User: The target is a fungal FK506-binding protein 1B: MGLEKQTLRMGNGKDHPQPGDPVELNYTGYLYDESNPDHHKGKEFDSSKRRGPLKATIGAGDVIRGWDEGVRQMSLGEKAILTMSGEYAYGEKGFPGLIPPNASLVFEVELLKIKDHGLD

The starting nanobody is: QLQLVETGGGLVKPGGSLRLSCVVSGFTFGNFISAWVRQAPGKELEWVSSIKPDVNLIYYEDSVKGRFTISTDNAKNTLYLQMSSLKPEDTAVYYCARHNLIQVGGRYWGQGTQVTVSS

The two are predicted to dock like this:
Amino acid sequence: MGLEKQTLRMGNGKDHPQPGDPVELNYTGYLYDESNPDHHKGKEFDSSKRRGPLKATIGAGDVIRGWDEGVRQMSLGEKAILTMSGEYAYGEKGFPGLIPPNASLVFEVELLKIKDHGLD
Amino acid sequence: QLQLVETGGGLVKPGGSLRLSCVVSGFTFGNFISAWVRQAPGKELEWVSSIKPDVNLIYYEDSVKGRFTISTDNAKNTLYLQMSSLKPEDTAVYYCARHNLIQVGGRYWGQGTQVTVSS
């Protein structure tokens, strides 16, 4: 499986996050459920809905690997499904009580904002 | 200024009860999972319990199941750990913690509160 991106709504096709860029994202995270035809979305484990957009730095190791690599493939305004194997997420340890060991995950992600890296 | 302040520790006899509190100030709940972590003298940190109400997560380490209860009061921004049937092996400094699921560096800790279970 690795890391896969499926676009749900196209972004502007030209502005992509560069390594070290701060971004703002909406997201919902699900455990992978092979039997669910709706993009294999299983049990929801996290979302930005109640807390507002997540502000994060991309391409710098500050987020789980699947986001670091997957969000860089998105353009401004894009909504996409990121599907990832455990290696790209929480690995053999998982997250006790929430993410099983080696669990594959599905994220629905919307890239809301990109800021320039290197202007600091 | 994000602060986590633990209270409620103390000296208690085996079989006794304590309620730990952690008041959080200056923070938003964002992407965090709330937890109690403890460290006994000379031991590694041990993950005791965690809670993430929006996805109905409640987790207990096996040695405390049935004896400890984690809860939150969102109106007061407070995390609790109700401890009962306390044993000498529960002696530790107990820390209130927050962990981010997506951002690997988003972890915050309080100063800790001492729990001592002794005759």

Where does it sit?

Model: Its CDR3 reaches into a hydrophobic pocket lined by target Tyr27, Leu54, Val63, Trp67 and Phe107. Around it lie the target's Asp46, Arg51, Asp62 and Phe95–Leu98 loop. Structures and binding changes alike are computed, not measured. Numbering is sequential along each chain, with no antibody scheme. Each candidate mutates the template, the best nanobody so far.

User: For binding, is I33T an upgrade or a downgrade?

Model: A predicted downgrade. Binder Ile33 in CDR1 rests against target Phe95. The variant has no reliable pose, but smaller, more polar threonine probably covers that ring less well.

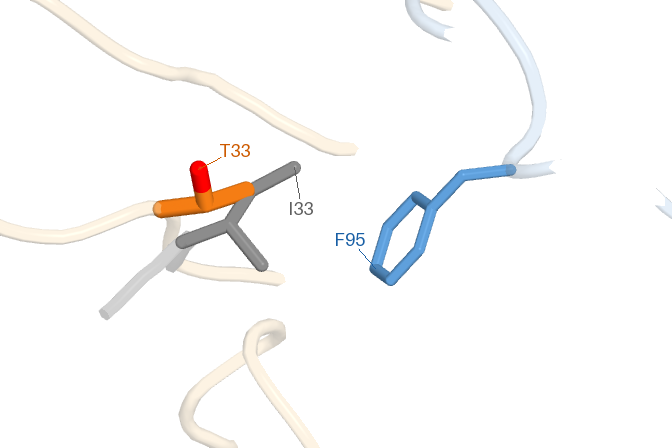
I33T overlaid on the template's pose by target Phe95, with the old side chain gray, the new orange and the target blue. In every panel, a dashed line is a polar contact in that particular model; the description keeps to bonds found in a majority of the models.

User: Should L101Q be considered a downgrade from the template?

Model: Yes, a large predicted downgrade. Binder Leu101 in CDR3 contacts target Asp46, Phe95 and Leu98, and its backbone hydrogen-bonds to target Tyr90. This candidate cannot be placed confidently; glutamine's amide may be costly to bury there.

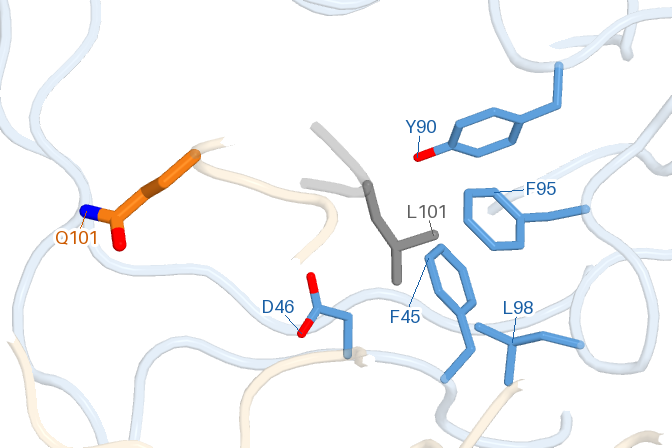
L101Q overlaid on the template's pose, with target Asp46, Tyr90 and Phe95.

User: Is binding gained or reduced with G30E?

Model: Neither; predicted binding is about unchanged, so the template stays. Neither glycine nor glutamate makes a lasting target contact from this CDR1 position.

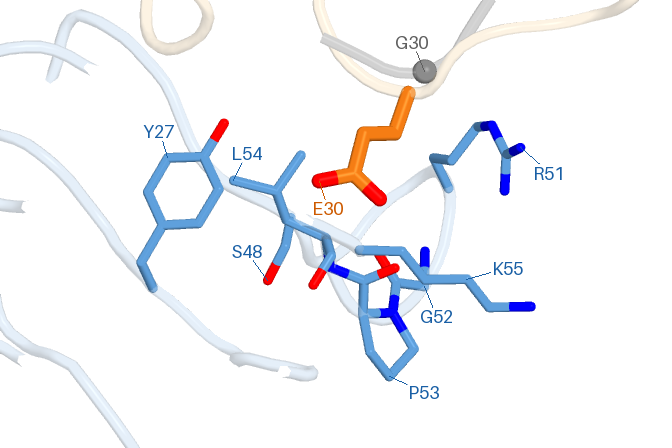
G30E with target Arg51, Pro53 and Leu54.

User: Is binding lost with I102N?

Model: Yes, predicted binding declines. Binder Ile102 fills the hydrophobic pocket and forms a backbone hydrogen bond with target Ile64. The variant's pose is uncertain, but asparagine would presumably give up water for mostly nonpolar surroundings.

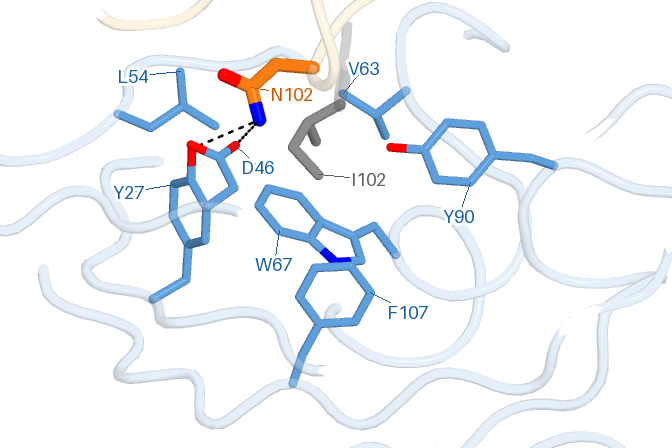
I102N with target Tyr27, Val63, Trp67 and Phe107.

User: Does L57F make the association less stable?

Model: No, the modelled association becomes more stable, and this candidate becomes the template. In CDR2, binder Leu57 touches target Gly97 and Leu98; phenylalanine also reaches Phe95 and Pro96, suggesting that a broad ring fits this loop better. Other contacts shift too, with binder Asn31 gaining a hydrogen bond to target Ser47's backbone.

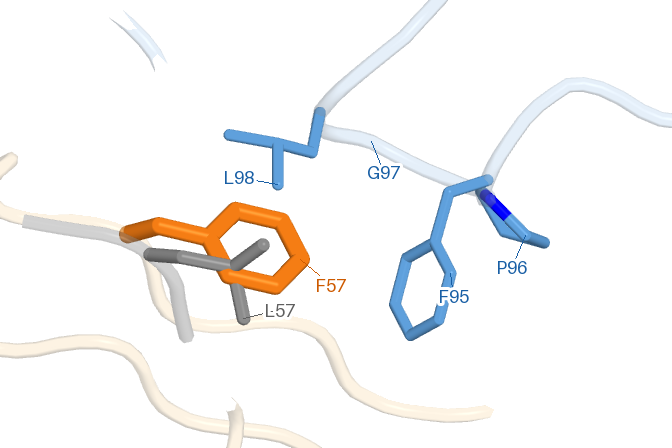
L57F with the target's Phe95–Leu98 loop.

User: Is L101H an upgrade or a downgrade?

Model: A large predicted downgrade. Binder Leu101 now nestles among target Phe45, Asp46, Tyr90 and Phe95. No dependable pose emerges for histidine, whose polar ring probably suits this largely aromatic niche poorly.

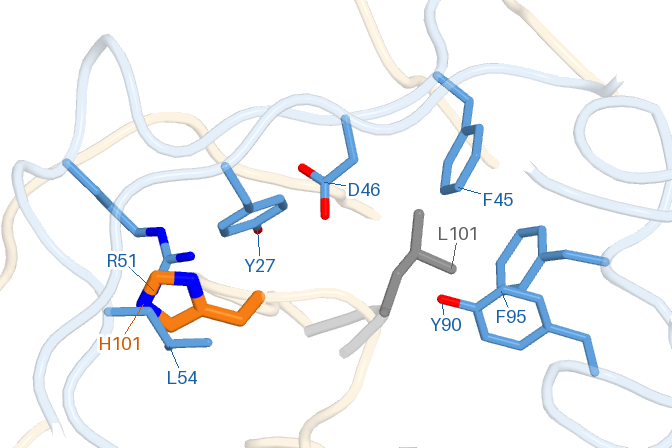
L101H overlaid on the template's pose, with target Phe45, Tyr90 and Phe95.

User: Does L101W count as a downgrade?

Model: Yes, a severe one in the prediction, again without a trustworthy pose. Tryptophan is hydrophobic but much bulkier, so leucine's niche seems to select for size and shape too.

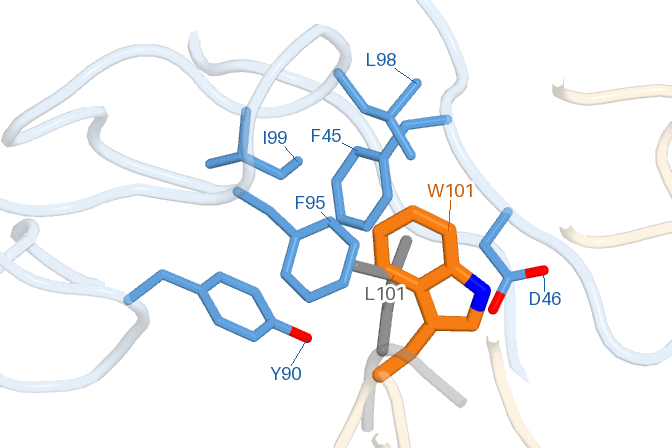
L101W with target Phe45, Tyr90 and Phe95.

User: Does K52Y increase or reduce binding?

Model: Predicted binding is sharply reduced. Binder Lys52 in CDR2 forms a salt bridge with target Asp46. Tyrosine instead meets target Leu98 and hydrogen-bonds to target Pro96's backbone. These apparently cannot replace the charge pair, which may also offset repulsion between binder Asp54 and target Asp46.

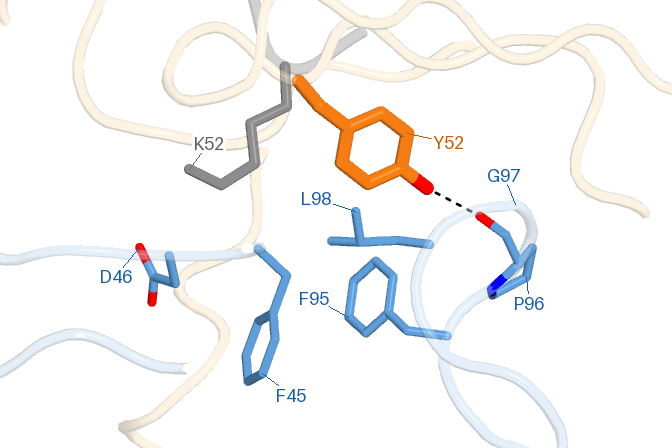
K52Y with target Asp46, Pro96 and Leu98.

User: Is binding lost with Q103N?

Model: No, it is predicted to be preserved, and the template stays. Binder Gln103 hydrogen-bonds to target Asp62 and the backbone of target Lys55. Shorter asparagine loses both bonds but still leans on target Leu54, so those bonds may add little net stability.

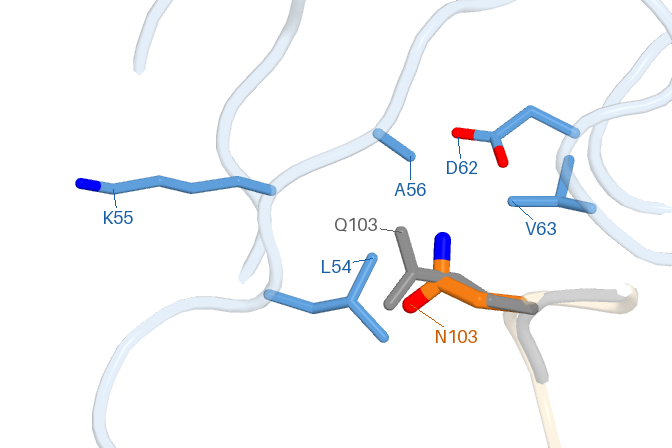
Q103N with target Leu54, Lys55 and Asp62.

User: Does Y59I destabilize the association?

Model: Yes, the modelled association becomes much less stable. Binder Tyr59 in CDR2 lies against target Pro96, whereas isoleucine only grazes target Gly97. Binder Leu101 also loses its packing against target Tyr90. Aromatic rings pair well with proline, which may be what is missing.

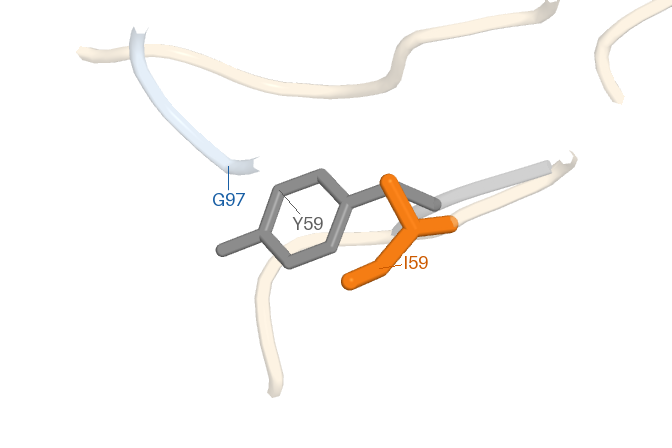
Y59I by target Gly97, with the old binder overlaid on the new pose.

User: Is G105T an upgrade or a downgrade?

Model: A predicted upgrade, and it joins L57F in the template. Binder Gly105 in CDR3 has no persistent contact, while threonine touches target Asp62 and hydrogen-bonds to it. A hydroxyl suits that carboxylate, plausibly explaining the gain. Nearby, binder Gln103 adds packing against target Asp62, and binder Val104 against target Ile64.

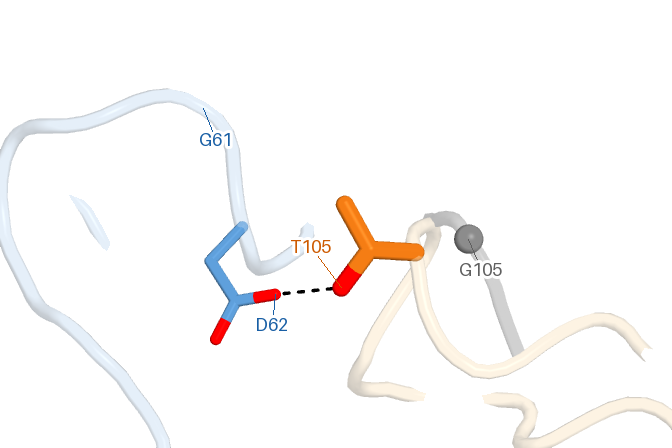
G105T with target Gly61 and Asp62.

User: Should G30R be considered a downgrade?

Model: Yes, a predicted downgrade. Binder Gly30 brushes target Arg51 and Gly52. Arginine finds no steady partner, and binder Phe29 loses contact with target Lys55. Repulsion from this positively charged stretch of the target is a possible cause.

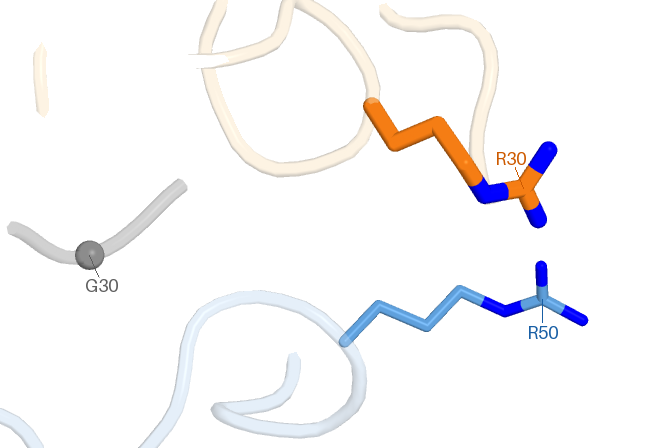
G30R by target Arg50, with the old binder overlaid on the new pose.

User: Is binding gained or reduced with N100V?

Model: Greatly reduced, by prediction. Binder Asn100 only skims target Leu54, and valine only skims target Tyr27, Arg51 and Leu54, so direct contacts do not explain the drop. Asparagine may support CDR3's shape: with valine, binder Ile102 trades packing against target Val63 for Ile64.

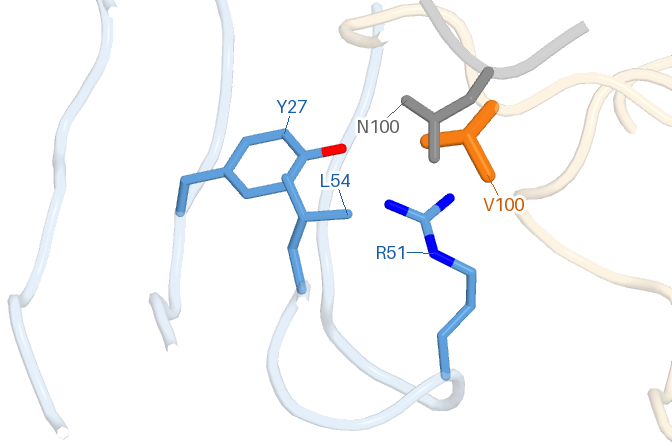
N100V with target Tyr27, Arg51 and Leu54.

User: Is binding lost with F29S?

Model: No, a gain is predicted, and the template takes on this mutation. Binder Phe29 in CDR1 rests on target Lys55, while serine hydrogen-bonds to that residue's backbone. Binder Gly30 also gains a backbone hydrogen bond to target Arg51. A small polar residue may let CDR1 settle closer.

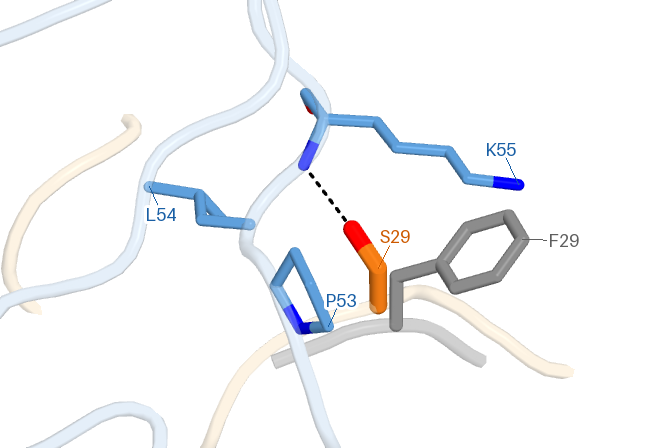
F29S with target Pro53, Leu54 and Lys55.

User: Does G30L make the association less stable?

Model: No, computed stability is about the same, and the template keeps glycine. Leucine gives up the backbone hydrogen bond to target Arg51 and only lightly touches target Arg51 and Leu54, so that bond appears dispensable.

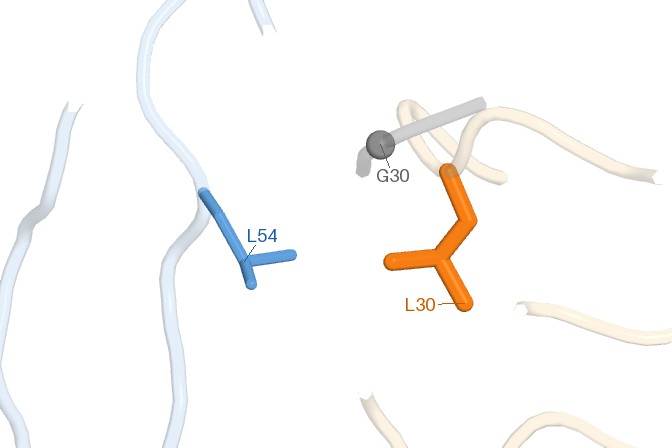
G30L with target Leu54.

User: Is G106E an upgrade or a downgrade?

Model: Neither; it is a predicted sideways move and is not kept. Neither residue at this CDR3 position steadily contacts the target. Binder Gln103 and Thr105 lose their hydrogen bonds to target Asp62, which suggests that Thr105's benefit may also come from packing or loop shape.

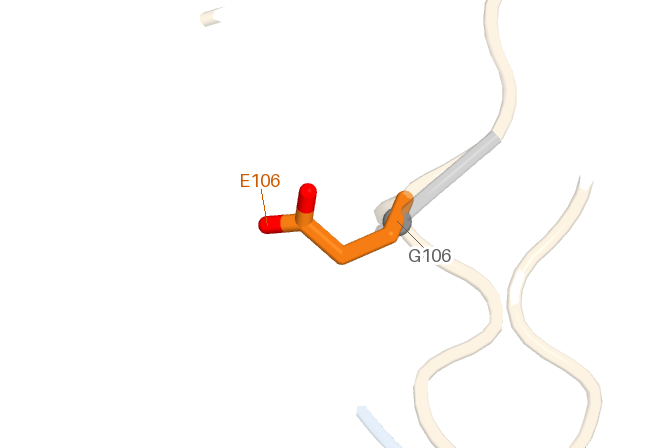
G106E, with no target residue close enough to draw.

User: Does Y59L count as a downgrade?

Model: Yes, a large predicted downgrade. Like tyrosine, leucine contacts target Pro96, but binder Trp47 loses target Phe95, and binder Gly30 and Asn31 lose contacts with target Arg51. Together with Y59I, this suggests that touching the loop is not enough, and that tyrosine helps orient the wider interface.

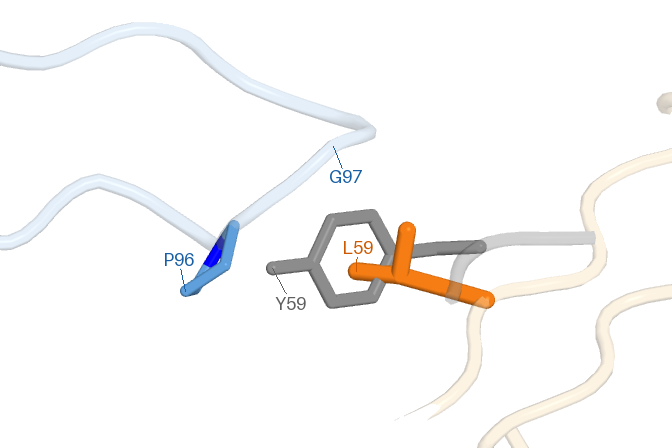
Y59L with target Pro96 and Gly97.

User: Which candidate ranks highest overall?

Model: The one carrying F29S+L57F+G105T, whose predicted binding is far better than the start's, with a confidently modelled interface. Its sequence is: QLQLVETGGGLVKPGGSLRLSCVVSGFTSGNFISAWVRQAPGKELEWVSSIKPDVNFIYYEDSVKGRFTISTDNAKNTLYLQMSSLKPEDTAVYYCARHNLIQVTGRYWGQGTQVTVSS

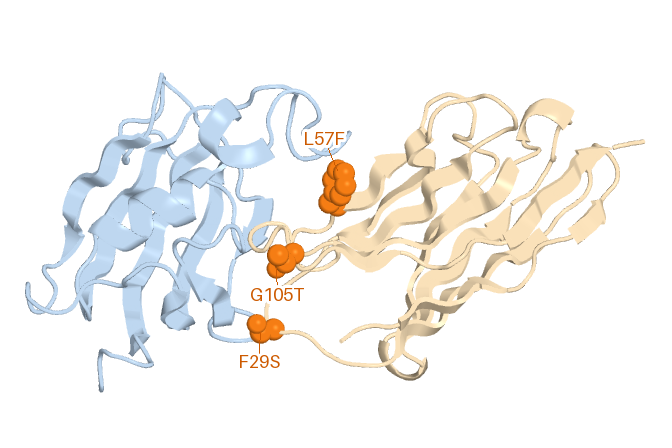
The whole complex, target pale blue and binder pale orange, with the F29S+L57F+G105T side chains as orange spheres.

User: What does this target want from a binder?

Model: The predictions favor an aliphatic CDR3 tip, with binder Ile102 in the pocket and Leu101 against target Phe45 and Phe95. Beside that tip they favor binder Asn100, perhaps for loop shape, and Thr105 against target Asp62.

Around the rim, they favor a positive charge at binder position 52 facing target Asp46, and a small hydrogen-bonding residue at binder position 29 by target Lys55. The target's Phe95–Leu98 loop is best covered by hydrophobic and aromatic side chains, here binder Ile33, Phe57 and Tyr59.

On the binder, the predictions argue against polar replacements at 33, 101 and 102, a bulky ring at 101, aliphatic replacements for Tyr59, valine at 100, arginine at 30, and giving up the Lys52 salt bridge. Glutamate or leucine at 30, asparagine at 103 and glutamate at 106 are tolerated but bring no predicted gain.